The target is a bacterial ubiquitin-like domain-containing protein.

Target sequence: MSAIDVTKTDKEKQTYEVEVFAPRNPSDRRSFSWSKHLTVGQAAAEAAANFGIQGGQPTLAKDGKPLDRSKQLVAAGVRDGDVLEIVDAAGGV

Starting minibinder sequence: SLTLNINDDDDLIIIADMIADLLHDIGKTDIKARLDAAIANGASSQAQANIVVDALEKYAPEFYKAESRLEEYRRKAEERGVKSKFIALINAAN

The predicted pose of the binder on its target:
């Protein structure tokens, strides 16, 4: 049996500046400033509220690929300056 | 027991995420659930790393038998700039 001890020695947190657009109007891009440690789900919920999108479980997509809502932005592959799309099962009605 | 130092907070978070995903892909779903809950509660990068390190030690035999998954995650680690640290952690778990 072996035990592994992983230690971090530094790094200050930084924020990402990203643009987000709604599914039906890609020219309507809005800017957000998010901690790189915020989860995709939290960021998507903030963006959805800003666009007035209700219902569902919003996530963000990068290059057409939906990101995992449970991951922090830095882990999901989001970078400063990215342009992301809100994706959601915008519910039928 | 081995000590593995990863100096970059981002690298710790990325590697912990990748290990949890790998374990989930081979059927050990409890680890990703624990990690996700810890992240939702504001866990530090070190706390996240500790969760996945404990899991690697527990599931080492199954982990090393998943060769195609390991190769896939080595490639992903290279794309994200953490390949050597990811490999060192994997090797240290055995």
């Amino acid at each position: 049996m072996s035990a592994i001890d992983v230690t971090k020695t530094d790094k200050e947190k930084q924020t990402y500046e990203v643009e987000v657009f709604a599914p039906r109007n890609p020219s309507d891009r809005r800017s957000f400033s998010w901690s790189k440690h915020l989860t995709v789900g939290q960021a998507a919920a903030e963006a959805a509220a800003n666009f007035g999108i209700q219902g569902g479980q919003p996530t963000l997509a990068k290059d057409g690929k939906p990101l995992d809502r449970s991951k922090q932005l830095v882990a999901a592959g989001v970078r400063d300056g990215d342009v992301l799309e809100i994706v959601d099962a915008a519910g039928g009605v | 027991s081995l000590t593995l130092n990863i100096n970059d907070d981002d690298d710790l978070i990325i590697i912990a995420d990748m290990i949890a995903d790998l374990l989930h892909d081979i059927g050990k779903t409890d680890i990703k659930a624990r990690l996700d809950a810890a992240i939702a509660n504001g866990a530090s990068s070190q706390a996240q790393a500790n969760i996945v390190v404990d899991a690697l030690e527990k599931y080492a035999p199954e982990f090393y038998k998943a060769e195609s998954r390991l190769e896939e995650y080595r490639r992903k680690a290279e794309e994200r700039g953490v390949k050597s640290k990811f490999i060192a952690l994997i090797n240290a778990a055995n």

All structures and binding changes described here are computed predictions, with nothing measured in the lab.

## Trial 1: Ile13 to Val

Changing the binder's Ile13 to Val weakens the modelled interaction, so the starting design remains the baseline. From helix 1, Ile13 rests against the target's His37, Gln72 and Val74. Valine, one carbon smaller, keeps the last two but loses His37, which suggests that isoleucine's extra reach is useful.

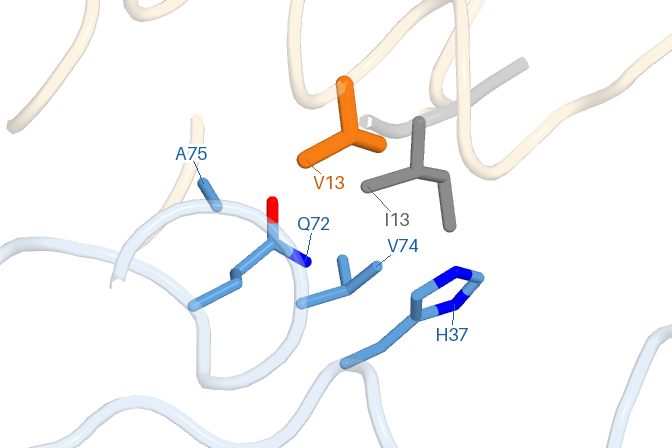
Ile13 to Val, with the old side chain in gray, the new one in orange, and target His37, Gln72, Val74 and Ala75 in blue. Throughout, dashed lines are the polar contacts of just the one model drawn; some don't hold up in repeat predictions, and the text doesn't count them.

## Trial 2: Ile13 to Tyr

Ile13 to Tyr is strongly disfavored by the calculation. Where isoleucine fits against the target's His37, Gln72 and Val74, tyrosine leaves the binder without a reliable placement. The aromatic ring is probably too bulky for this spot.

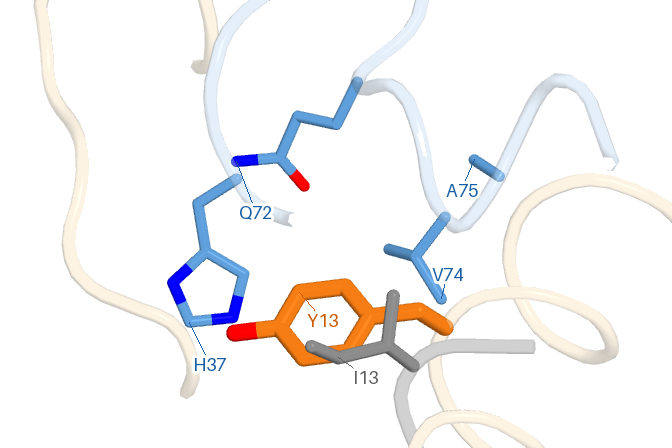
Ile13 to Tyr beside target His37, Gln72, Val74 and Ala75.

## Trial 3: Lys32 to Glu

In binder helix 2, Lys32 to Glu underperforms the baseline in silico by a wide margin. Lys32 forms a salt bridge, a pairing of opposite charges, with the target's Asp68. The variant cannot be positioned with confidence, plausibly because glutamate turns that attraction into repulsion.

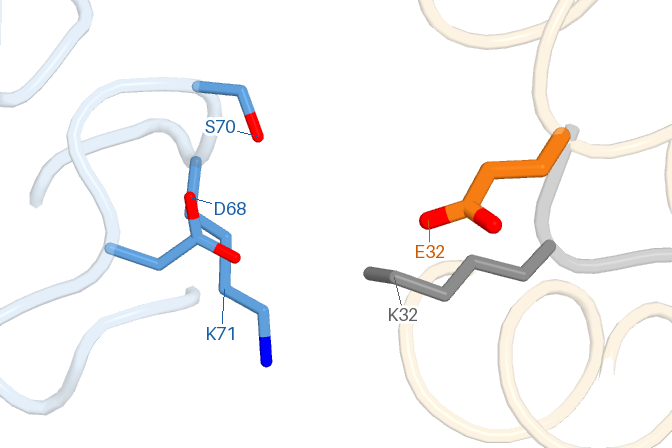
Lys32 to Glu with target Asp68, Ser70 and Lys71.

## Trial 4: Ile39 to Leu

The calculation disfavors Ile39 to Leu, also in helix 2. Both side chains lie against the target's Gln72, but the variant loses the packing between binder Arg80 and target Ala75. Leucine is the same size with different branching, so it may seat the binder a little differently.

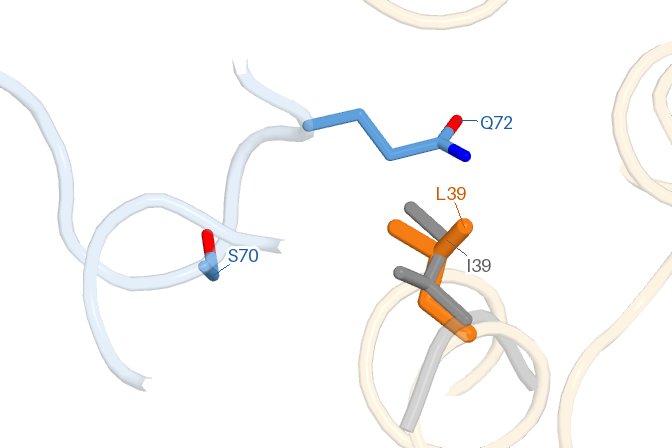
Ile39 to Leu near target Ser70 and Gln72, with the old binder overlaid on the new pose.

## Trial 5: Lys32 to Tyr

With Lys32 to Tyr, the modelled interaction gets much weaker. Neutral tyrosine cannot replace the salt bridge to the target's Asp68, and no dependable bound arrangement emerges. Since both an acidic and a neutral replacement fare badly, the positive charge itself probably matters.

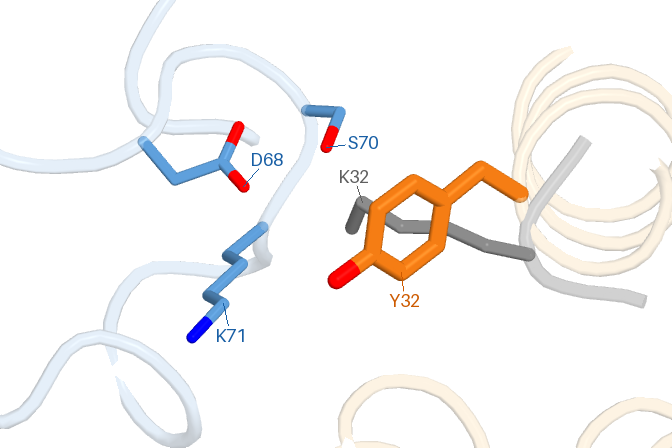
Lys32 to Tyr overlaid on the earlier pose, with target Asp68, Ser70 and Lys71.

## Trial 6: Asp17 to Glu

Asp17 to Glu, in binder helix 1, underperforms in silico. Aspartate nestles against the target's Lys71 and Ala75 and forms a salt bridge with that lysine. Glutamate preserves the charge, yet the binder's placement becomes uncertain, suggesting that an extra carbon is hard to accommodate.

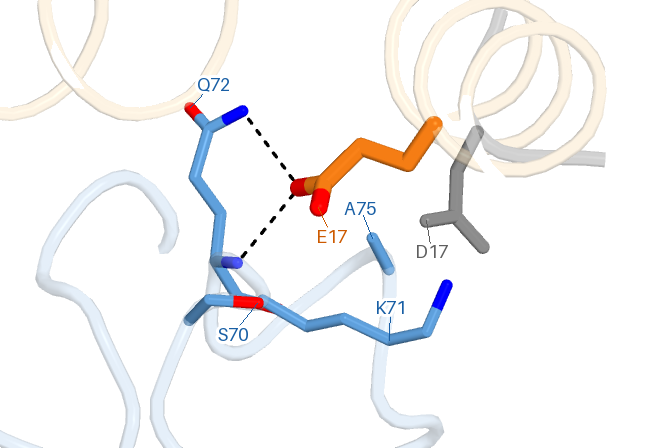
Asp17 to Glu among target Ser70, Lys71, Gln72 and Ala75.

## Trial 7: Ile39 to Thr

Changing Ile39 to Thr makes the modelled interaction weaker. Isoleucine leans on the target's Gln72, whereas the variant has no trustworthy pose. Threonine branches like isoleucine but is smaller and polar, so this result and the leucine one suggest that both shape and nonpolar bulk count.

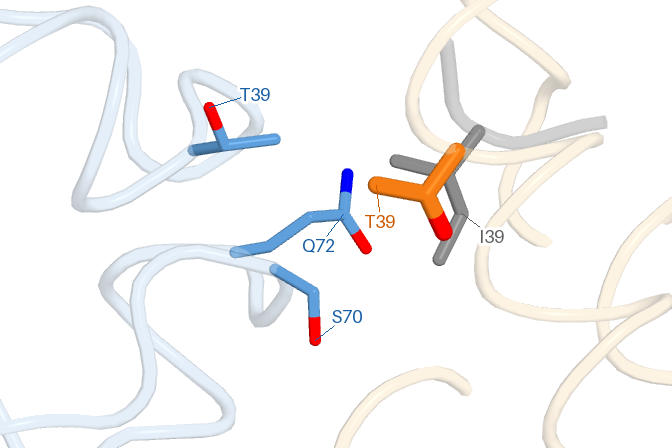
Ile39 to Thr with target Thr39, Ser70 and Gln72.

## Trial 8: Asp9 to Glu

Asp9 to Glu, in binder helix 1, outperforms the baseline in silico and is carried forward. Aspartate only grazes the target's Lys11 and His37. Glutamate grazes just His37, and the binder shifts on the target. The longer acid may suit that new position, but such faint contacts do not explain the gain.

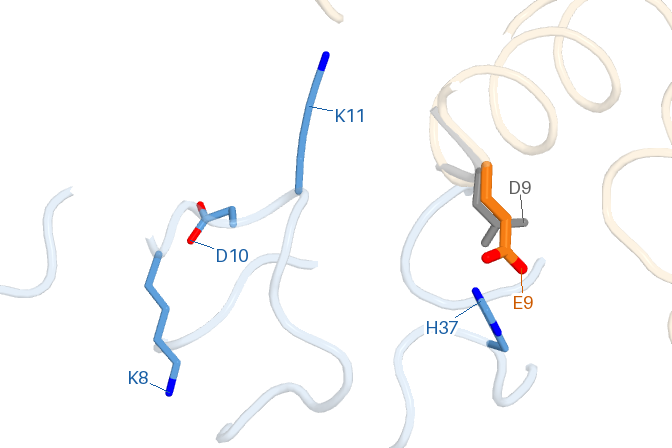
Asp9 to Glu near target Lys8, Asp10, Lys11 and His37.

## Trial 9: Ala66 to Ser

Ala66 to Ser, in a binder loop, is favored by the calculation and joins Glu9 in the baseline. Neither alanine nor serine holds a contact with the target. Elsewhere, binder Glu9 gains a salt bridge to target Lys36, while binder Arg80 approaches the similarly charged target Lys71. The benefit seems indirect, with the new bridge perhaps outweighing that repulsion.

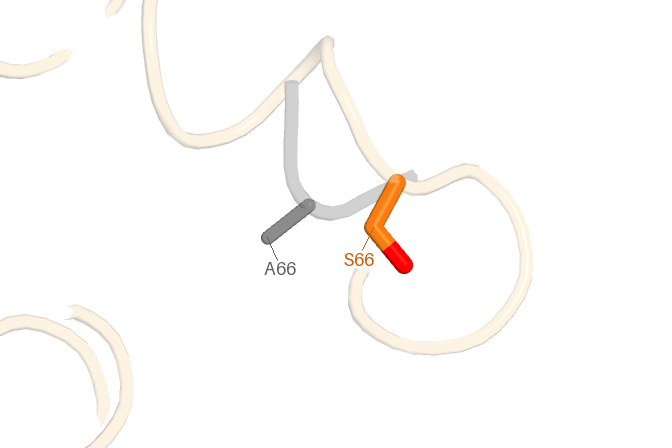
Ala66 to Ser, with no target residue close enough to draw.

## Trial 10: Lys83 to Ser

The modelled interaction weakens with Lys83 to Ser in binder helix 5. Neither residue steadily touches the target, but binder Glu9 trades its salt bridge with target Lys36 for packing against target His37. That exchange may account for the loss, though how the substitution causes it is unclear.

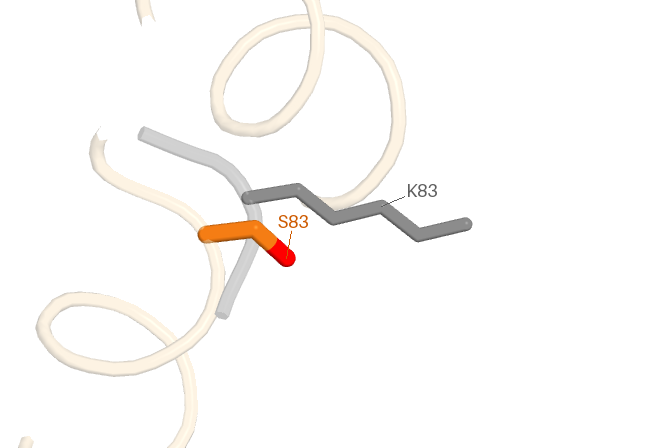
Lys83 to Ser, with no target residue nearby.

## Trial 11: Lys65 to Arg

Lys65 to Arg, in binder helix 3, performs about the same in silico and is not kept. Both side chains are positive, and neither has a lasting target contact. Binder Arg80 is no longer close to target Lys71, but this brings no evident benefit.

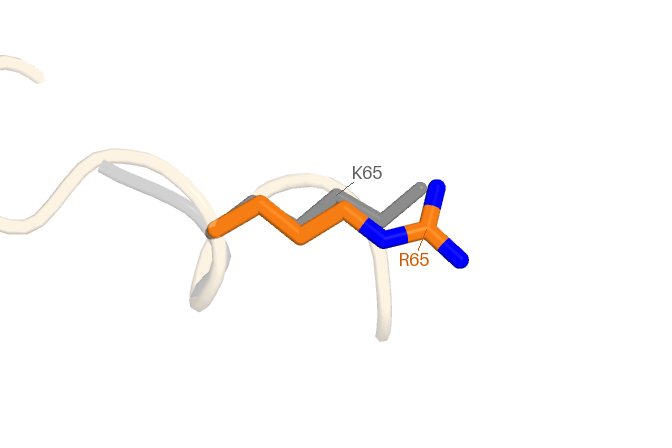
Lys65 to Arg, with the old binder overlaid on the new pose and no target residue nearby.

## Trial 12: Asp21 to Ala

The calculation strongly disfavors Asp21 to Ala in binder helix 1. Like Asp17, Asp21 forms a salt bridge with the target's Lys71, whereas alanine makes no stable contact. The binder shifts, and its Glu9 gains packing against target His37. One acid alone appears insufficient at target Lys71.

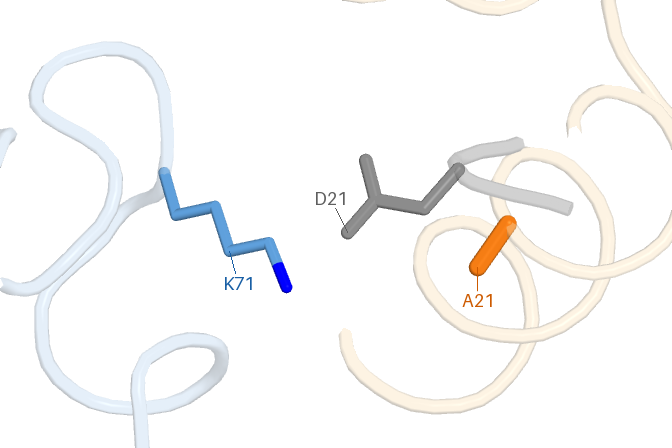
Asp21 to Ala beside target Lys71.

## Trial 13: Phe63 to Val

With Phe63 to Val in binder helix 3, the modelled interaction gets stronger, and Val63 enters the baseline. Neither residue consistently engages the target. However, Arg80 in binder helix 4 gains a hydrogen bond to the backbone of target Val74 and no longer sits near target Lys71. The smaller side chain may let the binder's helices settle differently.

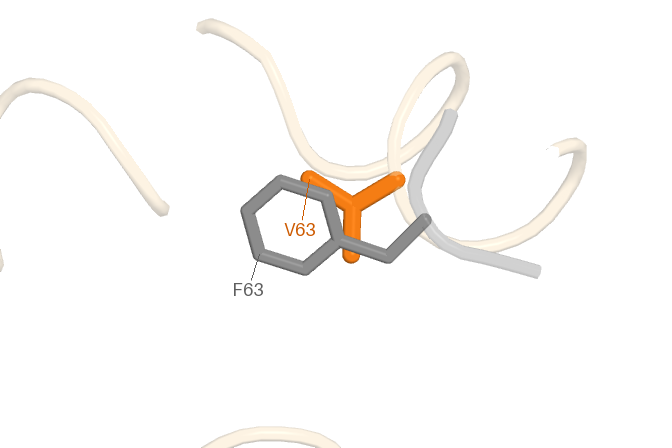
Phe63 to Val, with the old binder overlaid on the new pose and no target residue in range.

## Trial 14: Lys65 to Arg

Tried on the baseline containing Val63, Lys65 to Arg leaves the modelled interaction essentially unchanged, so lysine stays. Again, neither residue keeps hold of the target, and the position seems to accept either positive side chain.

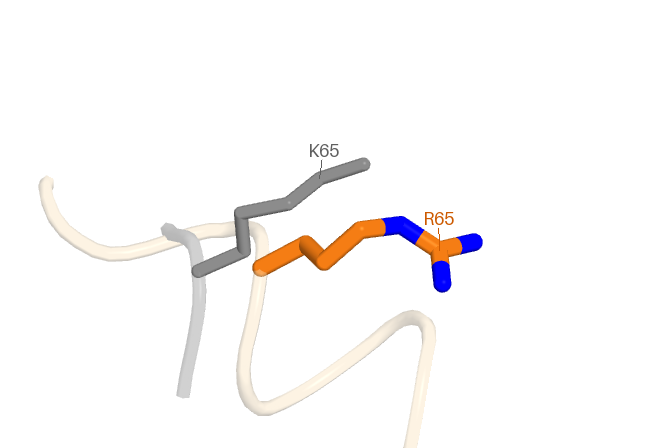
Lys65 to Arg, with no target residue close enough to show.

## Trial 15: Val53 to Ala

Val53 to Ala, in binder helix 3, roughly matches the baseline in silico and is not adopted. Neither side chain has a persistent target contact. Binder Asp10 stops packing against target Lys11, apparently at little cost.

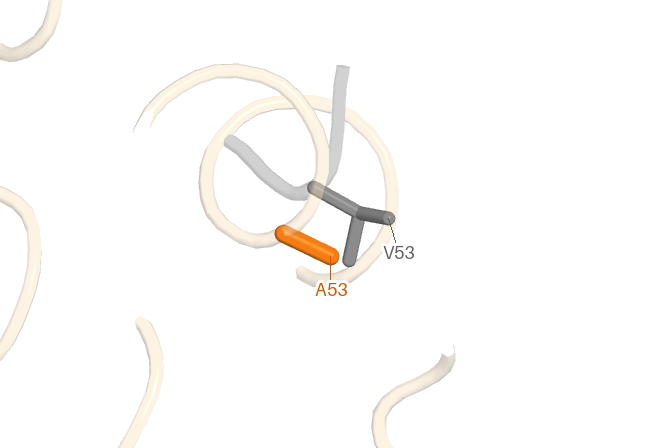
Val53 to Ala, with no target residue in range.

## Trial 16: Asp17 to Arg

Asp17 to Arg greatly underperforms in silico. The short acid that pairs with target Lys71 and touches target Ala75 gives way to a long, positive side chain, and no convincing pose results. Repulsion and crowding are both likely, the latter in keeping with the glutamate result.

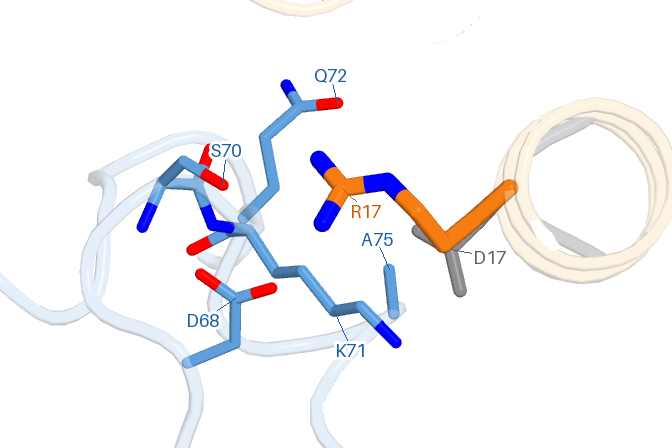
Asp17 to Arg overlaid on the earlier pose, with target Asp68, Ser70, Lys71, Gln72 and Ala75.

## Trial 17: Asp11 to Tyr

In binder helix 1, Asp11 to Tyr is heavily disfavored by the calculation. Asp11 forms a salt bridge with the target's Lys11, while tyrosine finds no steady partner. Binder Asp10 and Asp36 also lose their packing against target Lys11 and Ser70, respectively, and binder Arg80 loses its hydrogen bond to target Val74. The bridge may therefore help steady the wider interface.

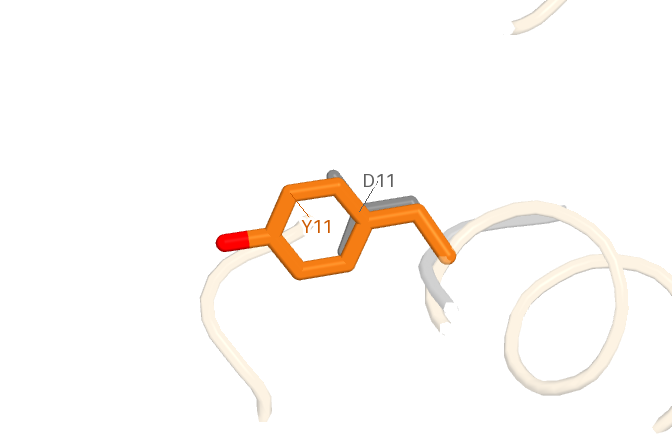
Asp11 to Tyr, with the old binder overlaid on the new pose and no target residue near enough to draw.

## Trial 18: Ile13 to Thr

The modelled interaction becomes far weaker with Ile13 to Thr. In this baseline, isoleucine rests only on the target's Val74, and with threonine the binder cannot be placed reliably. A smaller, polar side chain is probably a poor partner for that nonpolar surface.

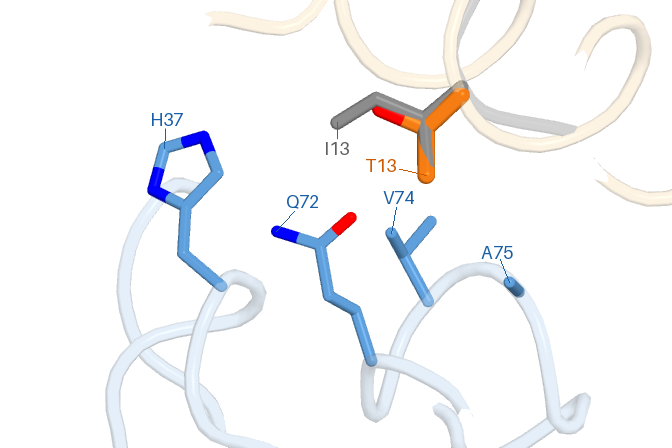
Ile13 to Thr overlaid on the earlier pose, with target His37, Gln72, Val74 and Ala75.

## The resulting design

The best design combines Asp9 to Glu, Ala66 to Ser and Phe63 to Val, and it far outperforms the starting design in silico.

Final sequence: SLTLNINDEDDLIIIADMIADLLHDIGKTDIKARLDAAIANGASSQAQANIVVDALEKYAPEVYKSESRLEEYRRKAEERGVKSKFIALINAAN

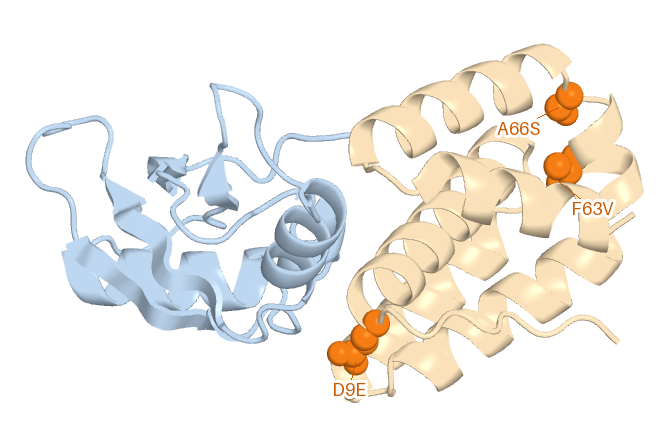
The final complex, with the target in pale blue, the binder in pale orange and the substituted side chains Glu9, Val63 and Ser66 as orange spheres.

## What the predictions favor

The predictions favor an acidic helix 1 facing the target's lysines. Binder Glu9 and Asp10 pair with target Lys36, binder Asp11 with target Lys11, and binder Asp17 and Asp21 with target Lys71. Length matters too: glutamate is preferred at position 9 and aspartate at position 17. Among these acids, the nonpolar Ile13 and Ile14 cover the target's Val74.

On helix 2, the calculation prefers a positive Lys32 opposite target Asp68 and an isoleucine at position 39 against target Gln72. Hydrogen bonds join binder Asp36 to target Ser70, binder Gln48 to target Gln72, and binder Arg80 to the backbone of target Val74 and Ala75. These three binder residues, like Asp10 and Ile14, are untested by substitution.

The predictions argue against removing or reversing the paired charges at binder positions 11, 17, 21 and 32, and against altering the size, branching or polarity of Ile13 and Ile39. They favor keeping that interface together with Val63 and Ser66, which lie outside it and appear to help other binder residues make their contacts.